User: Which surface of Peptidase E from Bacteroidota does this 77-residue minibinder cover?

Target: MKKSFLLGFILLLVFQANAHKFYTSITDINYNSNSNSLEIIMKFFIDDFELAIKEKYNQPISLSLDESDSLVEAYLDSGFKIFSKKKEYKSTYIGKEADKDYLWVYIEILNFKPKEENYIENKLLTEVFEDQTHQINFDFNSSMKTFTLSKGSPKAYLDIN

Starting binder: SLEEIIEKLPESAQEKVRELFSIFKIHGVSEEKFEEILLELLEENNGNIEGLLSSLSKILIELFRARREEKEKEEAA

The predicted pose of the binder on its target:
Amino acid sequence: MKKSFLLGFILLLVFQANAHKFYTSITDINYNSNSNSLEIIMKFFIDDFELAIKEKYNQPISLSLDESDSLVEAYLDSGFKIFSKKKEYKSTYIGKEADKDYLWVYIEILNFKPKEENYIENKLLTEVFEDQTHQINFDFNSSMKTFTLSKGSPKAYLDIN
Amino acid sequence: SLEEIIEKLPESAQEKVRELFSIFKIHGVSEEKFEEILLELLEENNGNIEGLLSSLSKILIELFRARREEKEKEEAA
């Protein structure tokens, strides 16, 4: 094989590895004014989430199995939090669904106080992936706001204005 | 058809609606029923795509809540 072909192939591999974000999650937060709650749907890569749970709890799991709900809930509680001033809201784990390469996770926060100073902290996966980001889409009464969280910037205000 | 309705949506929303349909289908919602839901939500939201996606997500969360409540009743019995 000529060195020019091998070098071109290696550069293509390196370019692909560095050209795009491998470690991104999406979180949709919807305010329900009738119940005064936040309804939250998260989308992760399954294998990334499985790795994080394995590393944190020393338990390899398959996230397509219902028996893994307790570890998923524990992991979410450890790294995904929403606060009013100094106090963390209680998150209610609703469930998860594995579909293709993605894990969908559903949680709810009751008694949300939209006029208080609220903020989100998301440190999920940042202990295993240095470049992990979280795109947060916050829908408050049809006013959409978008935030990006990372290991170096894991917090943002949930601005309702 | 469902595909015809999806193709009328903005391209960025088409993928998200297809992803949501895939999850609805796992919960036993037929293609025809999802099409009916989608059309109703489009009308209710007056074409607002962000409102449509938010409403679909809310329905999905309620499907999950109902399923979890049934499991909890069965385990307690």

Expert: Its second and fourth helices lie across the target's beta strands, where hydrophobic and charged side chains mingle. All structures and outcomes here are computed, with no experimental confirmation. Each mutant is built on, and compared with, the best binder so far, the incumbent.

User: Does leucine in place of Ser54 damage the interface?

Expert: Yes, predicted binding suffers. Ser54, on helix 4, hydrogen-bonds to the target's Asn30 and Asp139. Leucine's side chain cannot do that, which may explain the loss, but the mutant has no reliable pose to inspect.

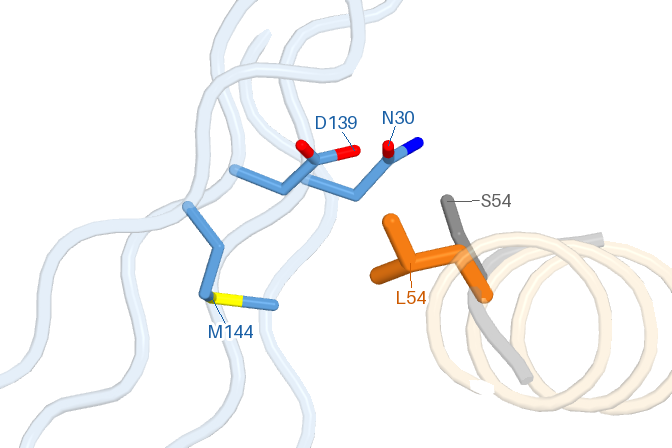
Leucine (orange) in place of Ser54 (gray), with target Asn30, Asp139 and Met144 in blue. Only one of the repeated predictions is pictured each time, with dashes for its possible hydrogen bonds; a bond that most other predictions lack is treated as absent in the text.

User: Does threonine in place of Ser54 leave binding intact?

Expert: Yes, it is predicted to be essentially untouched. Threonine keeps a hydroxyl and the bond to target Asp139, so the bond to Asn30 seems dispensable. The incumbent stays.

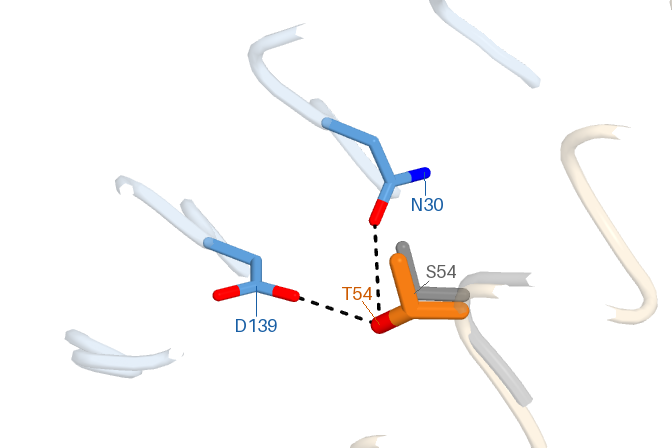
Threonine in place of Ser54, beside target Asn30 and Asp139.

User: Does the mutant with lysine in place of Phe64 outperform the incumbent?

Expert: Yes, it is predicted to, and it takes over. On helix 4, phenylalanine rests against target Ile94, Gly95, Lys96 and Tyr106. Lysine retains the Gly95 and Tyr106 contacts, hydrogen-bonds to the Lys96 backbone and forms a salt bridge with target Glu97, which also gains a hydrogen bond from binder His27. This site seems to reward packing combined with a polar tip.

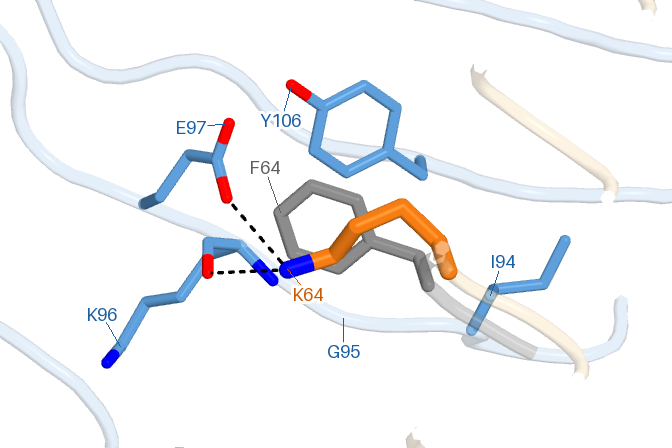
Lysine in place of Phe64, with target Gly95, Lys96, Glu97 and Tyr106.

User: Would aspartate in place of Glu19 improve our hit?

Expert: Yes, a predicted improvement, and it is carried forward. Both acids, on helix 2, pair with target Lys43 and touch Trp104. Binder Glu50 picks up contact with target Met144. The shorter side chain may fit better, though its own contacts do not explain the gain.

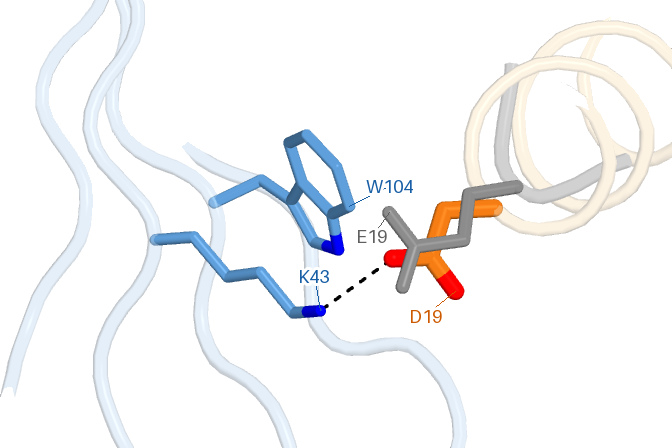
Aspartate in place of Glu19, with target Lys43 and Trp104.

User: With tryptophan in place of Leu60, would binding suffer?

Expert: Yes, predicted binding falls sharply. Leu60, on helix 4, nestles against target Ile41 and Tyr106. Tryptophan may be too bulky there, although this mutant cannot be placed with confidence.

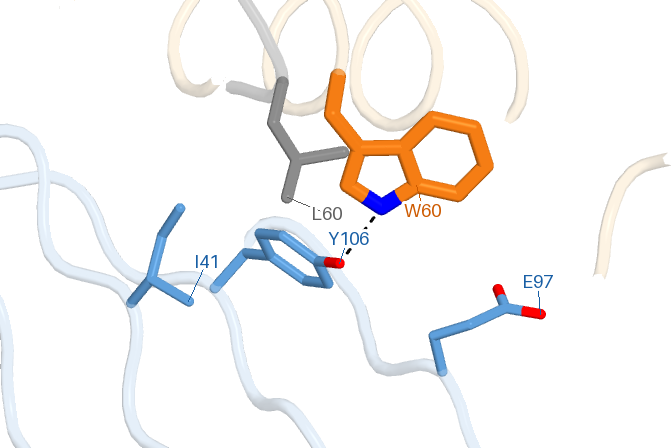
Tryptophan in place of Leu60, with target Ile41, Glu97 and Tyr106.

User: Does phenylalanine in place of Ile61 harm the interface?

Expert: No, it is expected to benefit binding, and it joins the incumbent. Isoleucine, on helix 4, touches target Glu39, Ile41, Ile94 and Tyr106. The ring gives up Ile94 but adds target Ile40, Ile107 and Glu108, probably covering the strands more fully. Elsewhere, binder Leu20 meets target Trp104, and binder Lys58 forms a salt bridge with target Asp139.

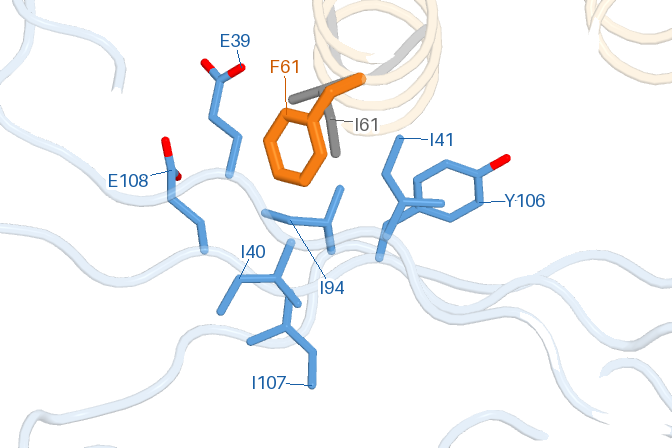
Phenylalanine in place of Ile61, with target Glu39, Ile40, Ile41, Tyr106, Ile107 and Glu108.

User: Does binding survive aspartate in place of Ser22 together with leucine in place of Ser54?

Expert: It is predicted to be badly impaired. Ser22, on helix 2, hydrogen-bonds to target Asp99, and Ser54 to target Asn30 and Asp139. Neither replacement holds a lasting contact. Asp99 may repel the new acid, but the leucine was already unfavorable alone, so each one's share is unclear.

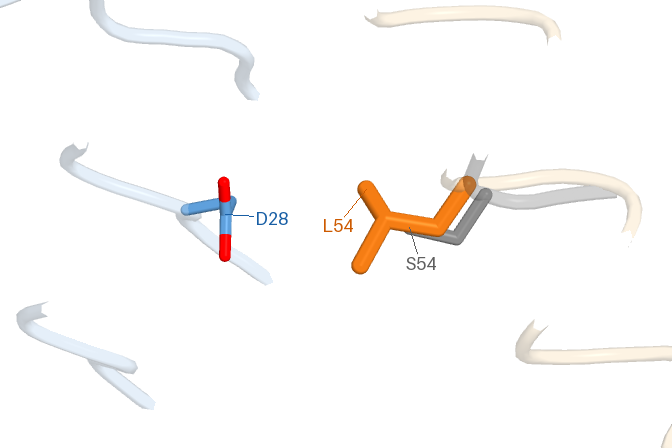
Leucine in place of Ser54, with target Asp28 and the old binder laid onto the new pose.

User: Does glutamate in place of Ser54 beat the incumbent?

Expert: No, it underperforms in the prediction. Serine's hydrogen bonds disappear, and a negative charge lands against target Asp139. Together with the leucine and threonine results, this suggests a preference for a small hydroxyl side chain.

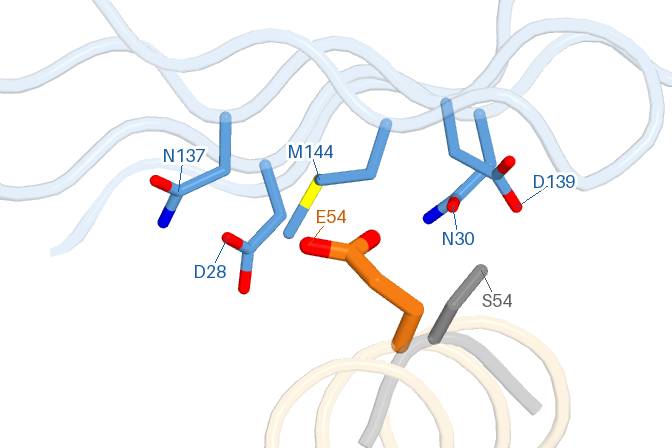
Glutamate in place of Ser54, with target Asp28, Asn30 and Asp139.

User: Would proline in place of Ile23, plus tyrosine in place of Lys64, be an upgrade?

Expert: No, it is modelled as a lateral change, so neither is kept. Ile23, on helix 2, touches target Glu97, Asp99 and Trp104, while proline reaches only Trp104. Tyrosine loses the salt bridge but lies against target Ile94 and Glu97 and still bonds to the Lys96 backbone, which may compensate.

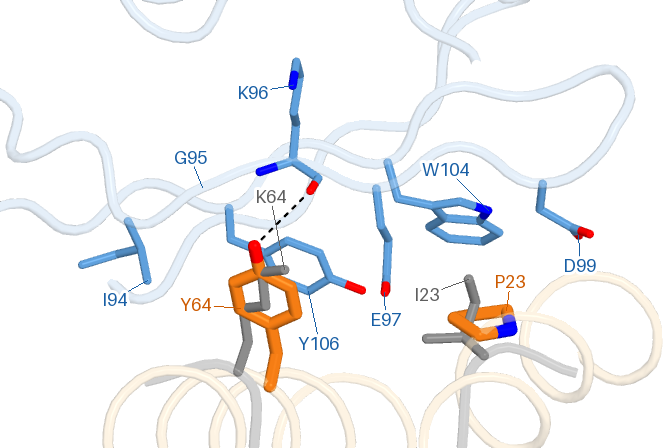
Tyrosine in place of Lys64 and proline in place of Ile23, with target Lys96, Glu97, Trp104 and Tyr106.

User: Would binding suffer with proline in place of Ser57 and isoleucine in place of Arg65?

Expert: Yes, heavily, by prediction. Ser57 only grazes target Asp28, Asn30 and Ile41, whereas proline presses on Asp28 and may distort helix 4. Farther along that helix, Arg65's salt bridges to target Glu39 and Glu108 give way to a contact with target Ile94. Either substitution could be responsible.

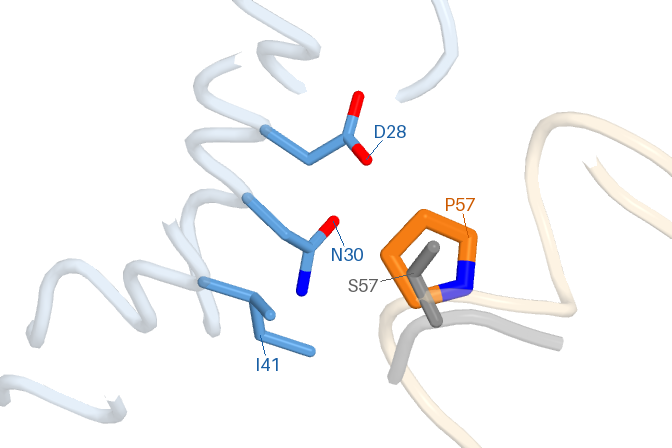
Proline in place of Ser57, with target Asp28, Asn30 and Ile41.

User: Is threonine in place of Asp19 damaging?

Expert: No, computed binding holds, though the incumbent keeps aspartate. Threonine loses the salt bridge to target Lys43 but touches Tyr102 as well as Trp104. Since aspartate also beats glutamate, shortness may matter more here than charge.

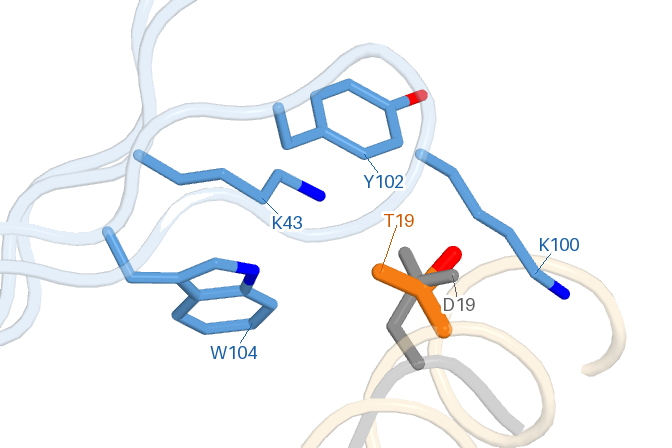
Threonine in place of Asp19, with target Lys43, Tyr102 and Trp104.

User: Do glycine in place of His27 and phenylalanine in place of Glu50 leave binding intact?

Expert: No, predicted binding is far worse. Glycine removes histidine's hydrogen bond and packing with target Glu97 and may loosen helix 2. On helix 4, Glu50 only brushes target Met144, while phenylalanine settles against Ser142 and Met144. The whole pose shifts, and the two effects cannot be separated.

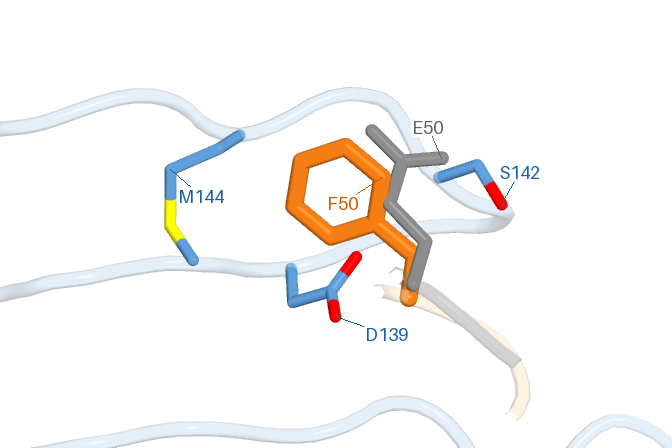
Phenylalanine in place of Glu50, with target Ser142 and Met144 and the old binder laid onto the new pose.

User: Does tryptophan in place of Leu60 outperform the present incumbent, which carries Phe61?

Expert: No, it is again predicted to fall far short. Leucine now touches target Ile41, Trp104 and Tyr106. Tryptophan keeps only Tyr106, adding a hydrogen bond to it, and binder Leu20, Ser22 and Ile23 all lose contacts. The large ring plausibly disturbs the seating of helix 2.

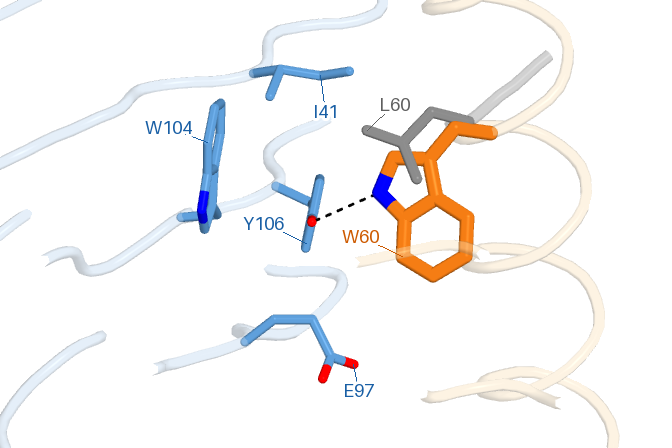
Tryptophan in place of Leu60, with target Ile41, Trp104 and Tyr106.

User: Would switching to lysine in place of Leu60 improve our hit?

Expert: No, that is a large predicted setback. Lysine reaches target Ile41 and Tyr106 but not Trp104, and helix 2 again loses contacts. Putting a charge in this hydrophobic patch is probably costly, so both shape and nonpolar character seem to count.

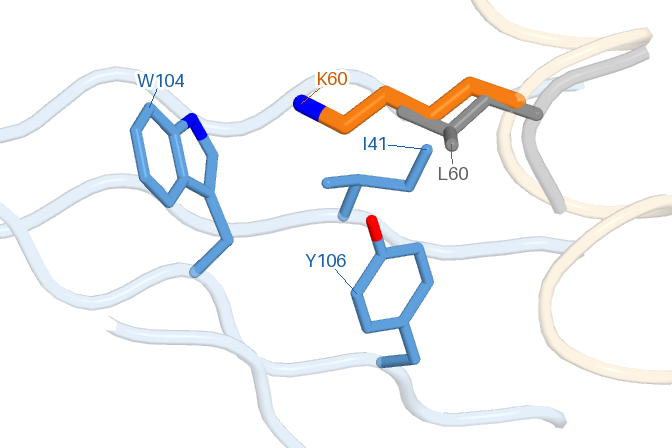
Lysine in place of Leu60, with target Ile41, Trp104 and Tyr106.

User: With phenylalanine in place of Ser57, would binding weaken?

Expert: Yes, the expected loss is severe. The ring lies on target Asp28, Asn30, Glu39 and Ile41, where serine makes little contact, but binder Leu20, Ser22 and Ile23 each lose an interaction. It may act as a wedge, gaining local contact at the expense of the wider fit.

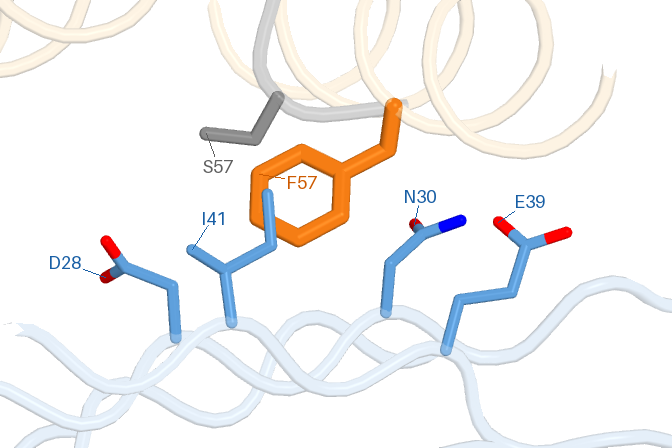
Phenylalanine in place of Ser57, with target Asp28, Asn30, Glu39 and Ile41.

User: Do phenylalanine in place of Ile23 and threonine in place of Ser57 damage the interface?

Expert: Yes, modelled binding suffers greatly. Phenylalanine keeps target Trp104 but loses Glu97 and Asp99, while threonine leans on target Asn30. Binder Ser22 also loses its bond to Asp99. Proline at position 23 sheds the same contacts as phenylalanine without evident cost, so added bulk at either site is a likelier cause.

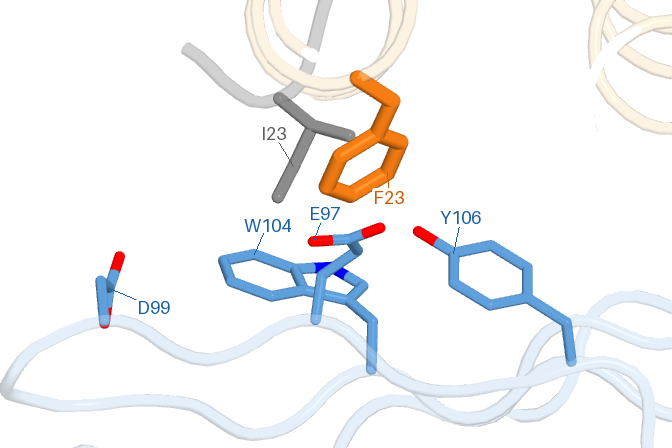
Phenylalanine in place of Ile23, with target Glu97, Asp99 and Trp104.

User: Is binding preserved with arginine in place of Lys16 and glutamine in place of Glu62?

Expert: Yes, and it is predicted to improve, so both are carried forward. Arginine, on helix 2, keeps lysine's salt bridge to target Asp28 and adds packing against target Ile26. Glutamine, on helix 4, makes no stable contact but removes a negative charge near target Glu39. Either or both could account for the gain.

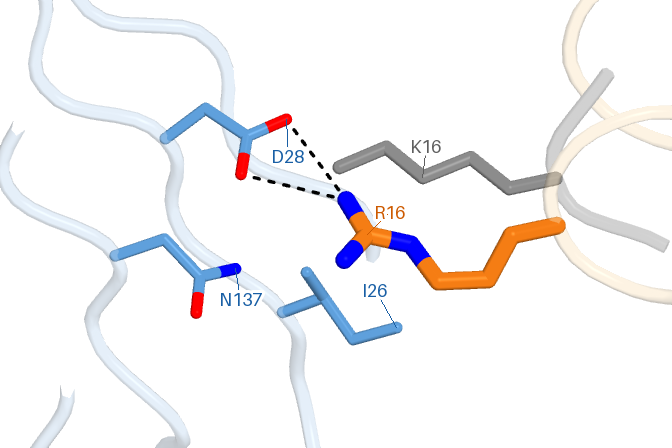
Arginine in place of Lys16, with target Ile26, Asp28 and Asn137.

User: Does proline in place of Ile23, on its own, outdo the incumbent?

Expert: No, predicted performance is on par, and isoleucine stays. Proline retains target Trp104 but loses Glu97 and Asp99, including a backbone hydrogen bond to the latter. Binder Ile26 picks up Glu97, perhaps compensating, although such tolerance of proline is unusual in a helix.

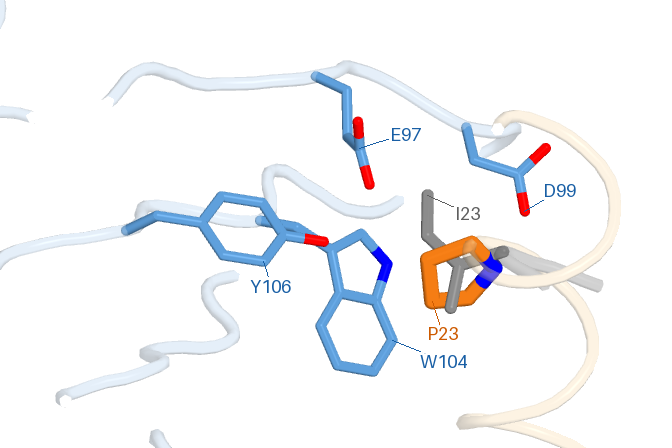
Proline in place of Ile23, with target Glu97, Asp99 and Trp104.

User: Which design comes out best, and what does this target want?

Expert: The best carries Arg16, Asp19, Phe61, Gln62 and Lys64. It is predicted to bind far better than the starting design, with a confidently modelled interface.

Final binder: SLEEIIEKLPESAQERVRDLFSIFKIHGVSEEKFEEILLELLEENNGNIEGLLSSLSKILFQLKRARREEKEKEEAA

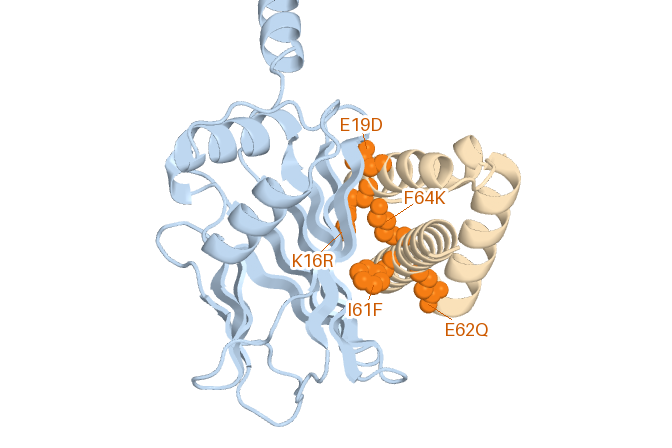
The final complex, with the target pale blue, the binder pale orange and the substituted side chains as orange spheres.

The predictions favor a hydrophobic center, with binder Leu60 against target Ile41, Trp104 and Tyr106, and binder Phe61 spread across the strands beside it. Around that center, they favor partners for the target's acids: binder Arg16 for Asp28, Ser22 for Asp99, His27 and Lys64 for Glu97, and Arg65 for Glu39 and Glu108, with a neutral residue at 62. Of those partners, only Lys64 is supported by a single substitution.

Binder position 19 does best with a short side chain, 54 with a small hydroxyl, and 57 with serine. The changes to avoid are bulk or charge at 60, leucine or an acid at 54, and a large ring at 57, even when it adds contacts.